User: The target is a phage head closure protein from Bacillus: MIYEEFPHVITFQRWEEVPDGGGGYVEKFTDYLTTEAFVGGITSREYYQAQQLQNPVDCNVYFPYRNDIEKTMRIIYENKVLTLKSDPIDQGGMHEIMNLKCQVTGVLKGNG

The starting design is a 70-residue minibinder: GAAEQVRAARRLVRELRERPLVSRRVFLAQLDPVDSAADRVPGPHGEELQRLFDEGMEIYLARRRAARAQ

Computed backbone of the complex, before any changes:
């Protein structure tokens, strides 16, 4: 089968001001989009993730073309927080596959 | 070293050009390290790795489009 080009699942989050219910705002990351992807570069480095992030780990994330992903967003993947190092790249300008150059900058505890 | 990474990348791109696309995930898994190396290797070797990654992706995308047109 060749249809699992993107075997991983990622969630993009956007930094937003969200009403707090009392007339003010709080700033937080909120979920924006969950999509299929190929998360590369970290399979050989998963050991470092289990031992806390002492040195940032680079990785690239590939996913189907879209034009609404911004550099200020972050990615959640398997409890890891990935931060974009640069603007999204449309590979070859073909509108087929996006490439995000990322760095693992955190790990979530799993209870939201 | 850097020279070995360039030689491996050239071999990969040559193989990709000569072989049919059998798995898209494998293709990406093979090219991703070249992209990462291009970002980290300074000077002419890094520039060559970037060129080879771009060439490999061009081959992949062209074949991806051809497969969908059938």
């Amino acid at each position: 089968m060749i249809y699992e080009e993107f075997p991983h699942v990622i969630t993009f989050q956007r930094w937003e001001e969200v009403p707090d219910g009392g007339g003010g705002y709080v700033e937080k990351f909120t979920d924006y989009l969950t999509t299929e992807a190929f998360v590369g570069g970290i399979t050989s480095r998963e050991y470092y993730q289990a031992q806390q992030l002492q040195n940032p780990v680079d990785c690239n994330v590939y996913f189907p073309y879209r034009n609404d992903i911004e550099k200020t967003m972050r990615i959640i993947y398997e409890n890891k927080v990935l931060t974009l190092k640069s603007d999204p790249i449309d590979q070859g300008g073909m509108h087929e596959i996006m490439n995000l150059k990322c760095q693992v900058t955190g790990v979530l505890k799993g209870n939201g | 070293g850097a020279a070995e990474q360039v030689r491996a990348a050239r071999r990969l791109v040559r193989e990709l050009r000569e072989r049919p696309l059998v798995s898209r995930r494998v293709f990406l898994a093979q090219l991703d390290p070249v992209d990462s190396a291009a970002d980290r290797v300074p000077g002419p070797h890094g520039e060559e790795l970037q060129r080879l990654f771009d060439e490999g992706m061009e081959i992949y995308l062209a074949r991806r489009r051809a497969a969908r047109a059938q």

Where does it sit on the target?

Model: Its second and third helices lie across the target's strands, at F38, G40, N60, Y62 and I97, and reach loops carrying E5, Q91, M94 and E96. All structures and outcomes here are computed, not measured.

User: The first trial changes the binder's L to Y at position 61. What happens?

Model: L61, in helix 3, nestles among the target's Q91, M94, E96 and I97. The mutation is predicted to be strongly deleterious. The variant cannot be placed reliably, so its contacts are unknown, but a long, rigid ring may not fit where leucine does. The starting design stays.

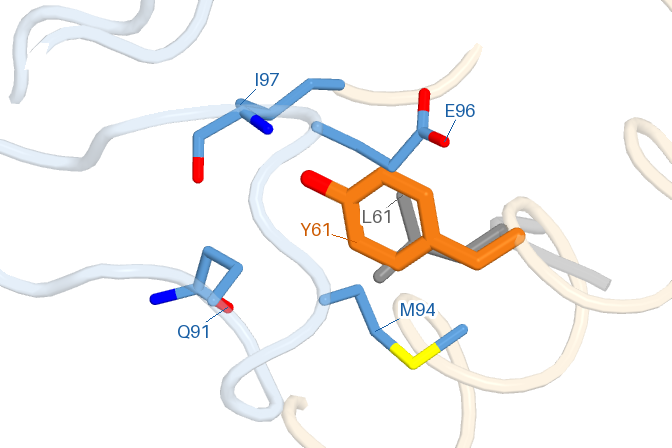
L to Y at position 61, overlaid on the earlier pose, with the old side chain gray, the new one orange and target Q91, M94, E96 and I97 blue. Only one of the repeated predictions is pictured each time, with dashes for its possible hydrogen bonds; only those that persist from model to model count as bonds in the text.

User: What about Y to W at position 60?

Model: The binder's Y60 hydrogen-bonds to target E5 and rests against I97. This variant comes out far behind in the prediction and is dropped. No dependable binding arrangement emerges. Tryptophan lacks tyrosine's hydroxyl and needs more room, which could matter while this position lies close against the target.

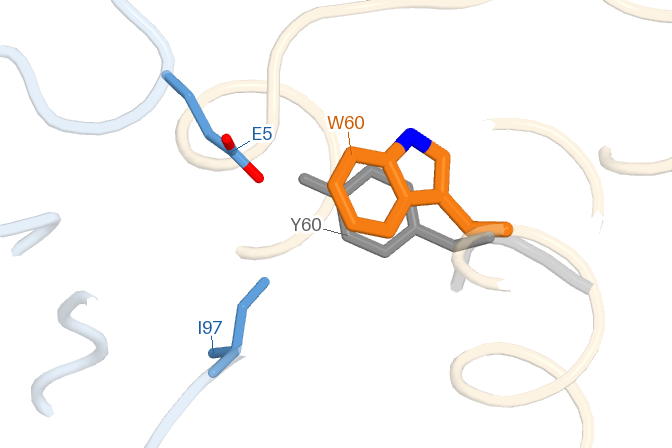
Y to W at position 60, overlaid on the earlier pose, with target E5 and I97.

User: And D to F at position 32?

Model: D32, in helix 2, lies against target G40 and Y62 and hydrogen-bonds to N60, Y62 and the G41 backbone. The mutation is predicted to be beneficial, making this the best design so far.

Phenylalanine gives up those bonds and covers target F38, G40, G41 and N60. Elsewhere, binder R24 gains contact with target F6, while binder S36 and Y60 lose their earlier interactions. A surface of aromatic rings and glycines probably suits a flat, nonpolar side chain better than a carboxylate, which is costly to remove from water.

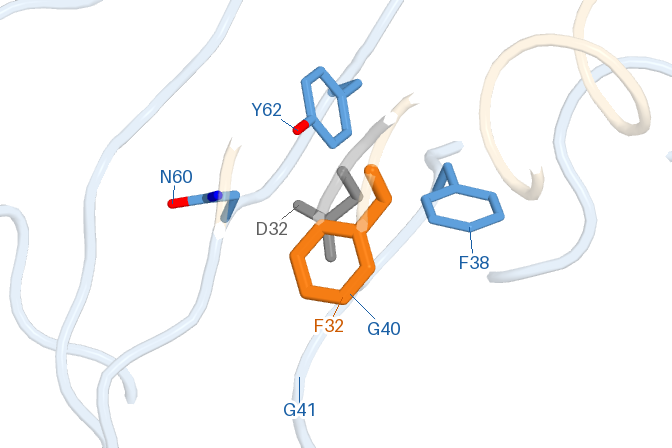
D to F at position 32, with target F38, G40, G41, N60 and Y62.

User: With F32 in place, how does D to N at position 35 fare?

Model: D35 forms a salt bridge with target K101 and hydrogen bonds with N60, Y62 and N99. The variant is expected to be a weaker binder and is not kept. The binder shifts, leaving N35 against target F38 without those polar interactions. Losing them for so little in return may explain the setback.

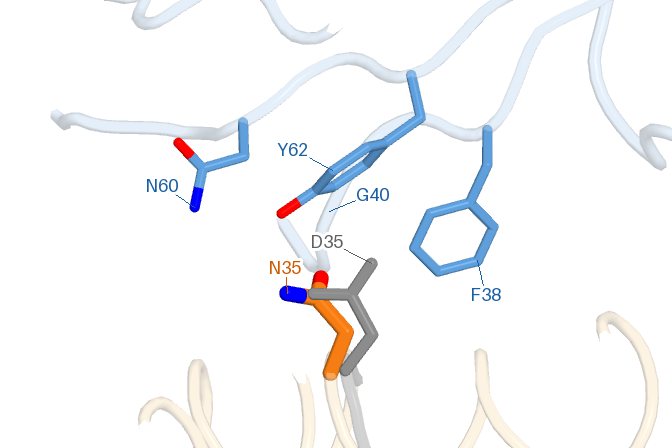
D to N at position 35, the old binder overlaid on the new pose, with target F38, G40, N60 and Y62.

User: What about D to H at position 35?

Model: This replaces the same aspartate, with its links to target N60, Y62, N99 and K101. Histidine comes out ahead in the prediction and joins F32 in the best design so far.

The binder shifts here too, but H35 lies against target F38 and G40 while keeping a hydrogen bond to N60. Binder R24 also gains a bond to the backbone of target E96. Histidine's polar ring plausibly supplies both surface contact and hydrogen bonding, where asparagine manages only contact.

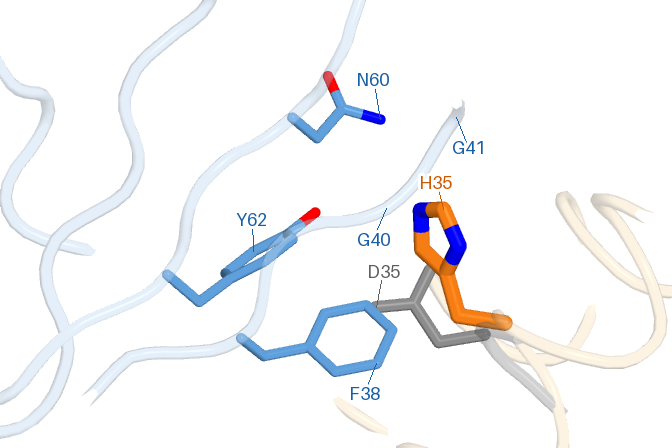
D to H at position 35, the old binder overlaid on the new pose, with target F38, G40, G41, N60 and Y62.

User: What does F to D at position 32 do now that H35 is present?

Model: F32 now sits among target F6, P7, F38 and Y62. Restoring aspartate is predicted to be harmful, so F32 stays. The binder moves, and D32 recovers its hydrogen bonds to target N60, Y62 and the G41 backbone. With either aspartate or histidine at 35, burying a ring here seems worth more than those bonds.

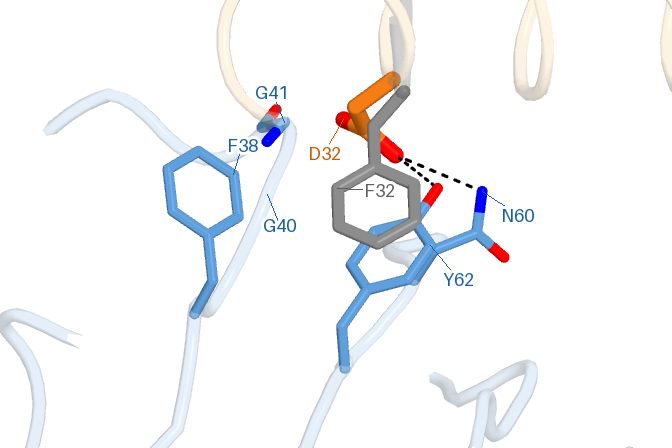
F to D at position 32, the old binder overlaid on the new pose, with target F38, G40, G41, N60 and Y62.

User: And Y to W at position 60, on the design with F32 and H35?

Model: Here Y60 only grazes target E96. The mutation is predicted to be helpful, and W60 is carried forward.

Tryptophan merely brushes target E96 and I97, so its own contacts do not explain the gain. The effect may be indirect, since binder R24 adds a salt bridge to target E96 and binder R64 meets target M94. The same mutation falls far behind on the starting design; now there is no tyrosine hydrogen bond to lose, and perhaps more room.

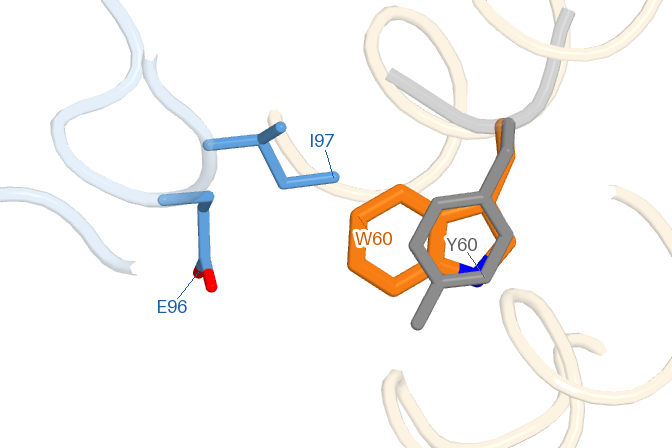
Y to W at position 60, with target E96 and I97.

User: How about S to T at position 36?

Model: S36 has only glancing contact with target F38. The mutation is predicted to be neutral, so serine remains. Threonine is just as peripheral, and its extra methyl group apparently finds little to touch.

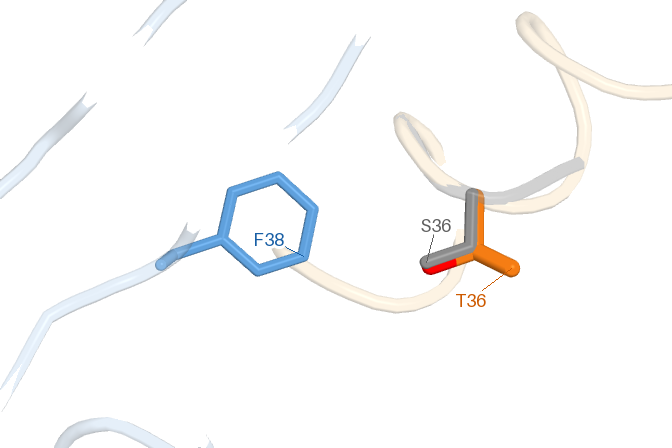
S to T at position 36, beside target F38.

User: What comes of M to L at position 57?

Model: M57, in helix 3, lies against target Y62 and I97. The variant comes out about level in the prediction and is not adopted. Leucine contacts target Q91 instead, suggesting that a similarly sized nonpolar side chain can serve without reproducing methionine's contacts.

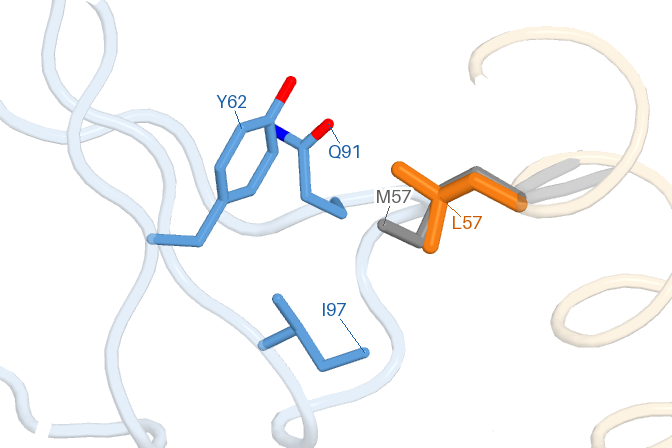
M to L at position 57, with target Y62, Q91 and I97.

User: And R to I at position 65?

Model: R65 hydrogen-bonds to the backbone of target G92 and leans on M94. This variant is expected to be a much weaker binder, so arginine stays. Isoleucine still meets M94 but cannot bond to G92, and binder H35 loses its bond to target N60. A short, branched, nonpolar residue may be a poor substitute for a long, charged one beside this loop.

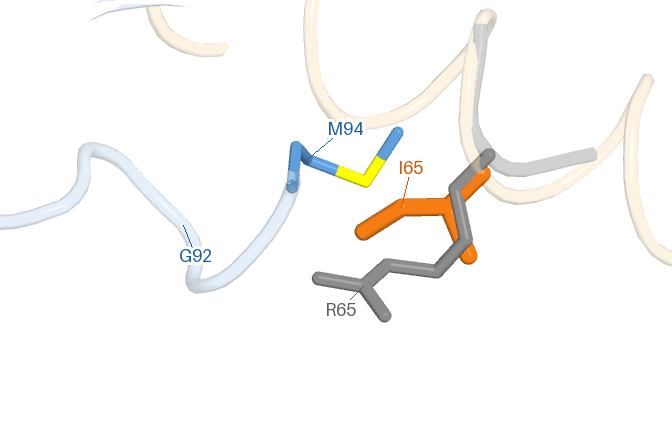
R to I at position 65, with target G92 and M94.

User: What does R to K at position 25 do?

Model: R25 rests against target E5. The swap is predicted to be harmless but brings no advantage, and R25 is retained. Lysine keeps that contact, bonds to E5 through its own backbone and forms a salt bridge with target E4. Such additions may count for little where water competes for the same groups.

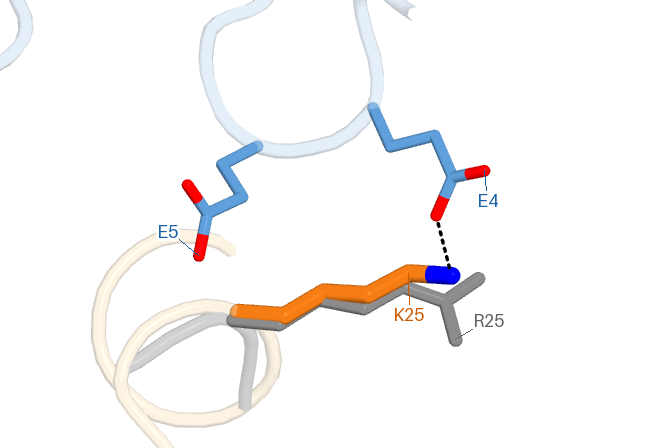
R to K at position 25, with target E4 and E5.

User: How does F to I at position 53 turn out?

Model: F53 sits against the ring of target Y62. The mutation is predicted to be very harmful and is discarded. Isoleucine scarcely reaches target F38 and Y62, and the binder shifts. Its F32, H35 and M57 lose their respective interactions with target Y62, N60 and I97. The larger aromatic side chain probably helps seat both helices on the strands.

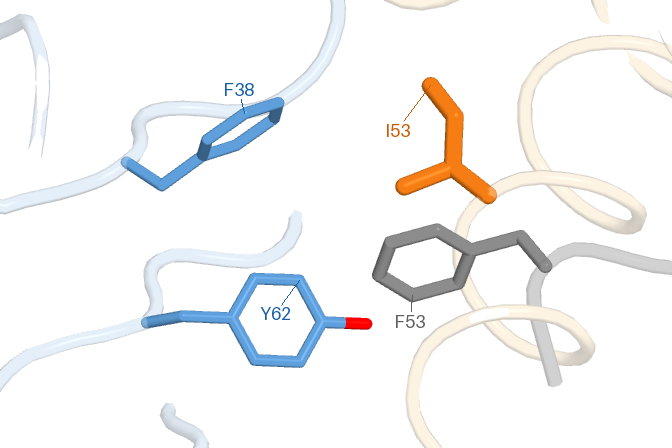
F to I at position 53, with target F38 and Y62.

User: What about M to I at position 57?

Model: M57 spans target Y62 and I97. The variant is expected to bind about as well, and methionine stays. Isoleucine only skims target Q91 and I97, while binder L61 picks up contact with target E96. As with leucine, nonpolar character seems to matter more than exact shape.

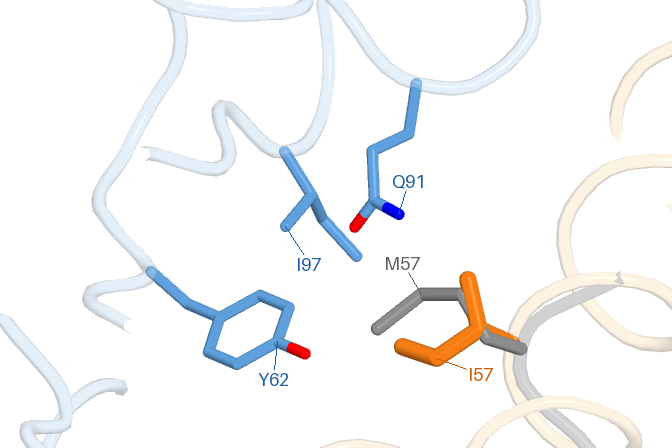
M to I at position 57, with target Y62, Q91 and I97.

User: And R to N at position 40?

Model: R40 lies just within reach of target T43. The prediction puts this variant neither ahead nor behind, so R40 remains. Asparagine makes the same faint contact, suggesting that length and charge matter little at this edge.

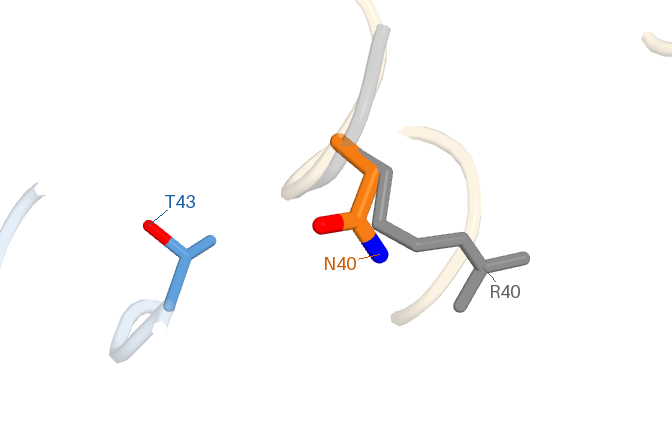
R to N at position 40, beside target T43.

User: What happens with R to K at position 65?

Model: R65 has its contact with target M94 and its hydrogen bond to the G92 backbone. Lysine is predicted to be neutral and is not taken forward. It keeps the M94 contact without the G92 bond, so losing that bond is unlikely to explain the isoleucine result. What arginine and lysine share, a flexible chain with a positive tip, is the likelier requirement.

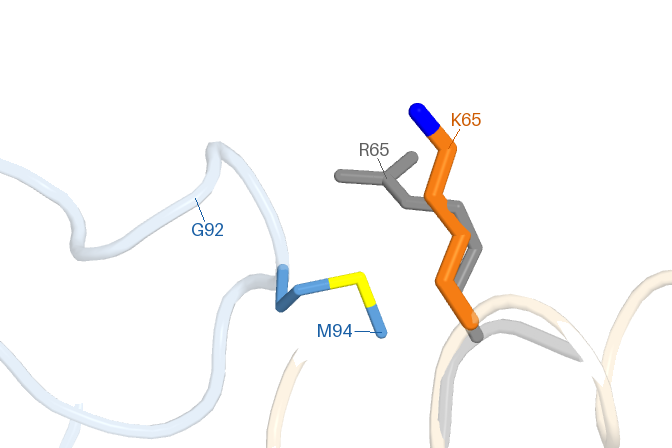
R to K at position 65, with target G92 and M94.

User: How about M to Q at position 57?

Model: The methionine again starts against target Y62 and I97. Glutamine is predicted to be severely deleterious, leaving the best design so far unchanged. The variant has no reliable placement on the target. Glutamine is close to methionine in size, and both leucine and isoleucine are tolerated, so burying a polar amide is the probable cost.

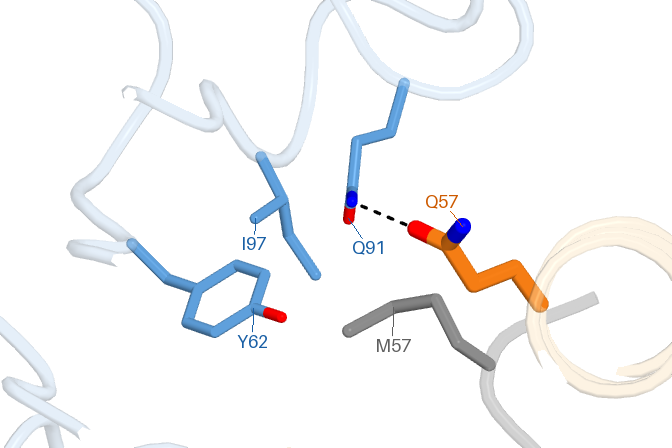
M to Q at position 57, overlaid on the earlier pose, with target Y62, Q91 and I97.

User: And R to Y at position 64?

Model: R64 touches target M94 and forms a salt bridge with E96. Tyrosine comes out behind in the prediction, so arginine is kept. Y64 contacts both residues and hydrogen-bonds to E96, but cannot pair with its charge. Binder R68 also loses its salt bridge to target E96, and binder H35 its bond to target N60. This loop appears to prefer a positive partner.

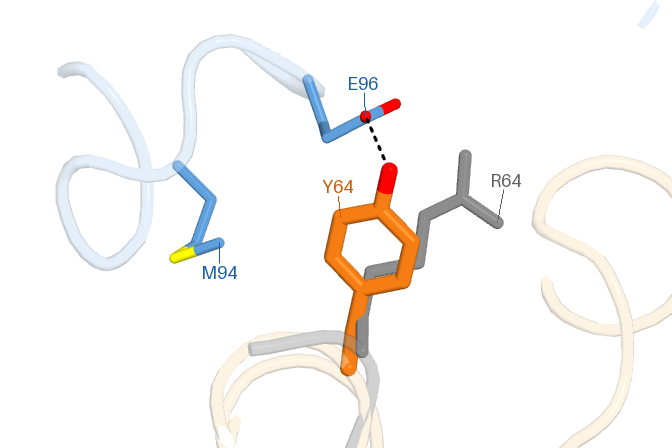
R to Y at position 64, with target M94 and E96.

User: Which design is best overall?

Model: The one combining D to F at position 32, D to H at position 35 and Y to W at position 60. It comes out far ahead of the start in the prediction, with a confidently modelled interface.

Its sequence is: GAAEQVRAARRLVRELRERPLVSRRVFLAQLFPVHSAADRVPGPHGEELQRLFDEGMEIWLARRRAARAQ

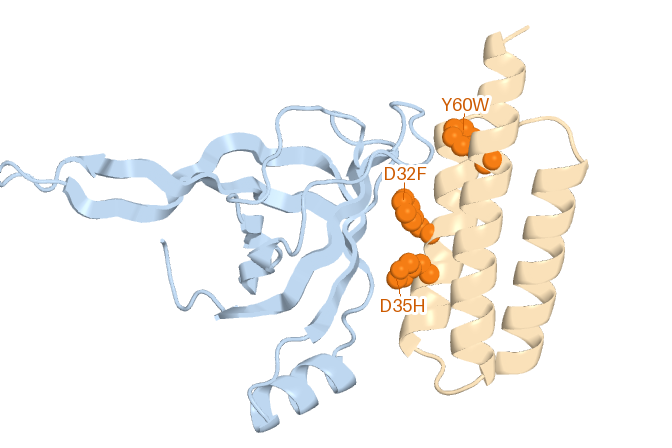
The whole final complex, with the target pale blue, the binder pale orange and side chains that differ from the start as orange spheres.

User: What does this target want from a binder?

Model: The predictions favor an aromatic, largely nonpolar center. Binder F32 covers target F6, P7, F38 and Y62, and binder F53 also meets Y62. Position 57 accepts methionine, leucine or isoleucine. At 35, histidine offers a ring that can also hydrogen-bond to target N60. Tryptophan at 60 is favored with F32 and H35 present, though strongly disfavored on the starting design.

Around that center, they favor leucine at 61, against target Q91 and M94, and long, positive side chains at 64 and 65, facing the loop from G92 to E96. Binder R24 and R68 add modelled salt bridges, though no trial tests them directly. Positions 25, 36 and 40 tolerate the substitutions tried.

The predictions argue against aspartate at 32, asparagine at 35, isoleucine in place of the ring at 53, a polar amide at 57, bulky tyrosine at 61, and giving up the positive charge at 64 or 65.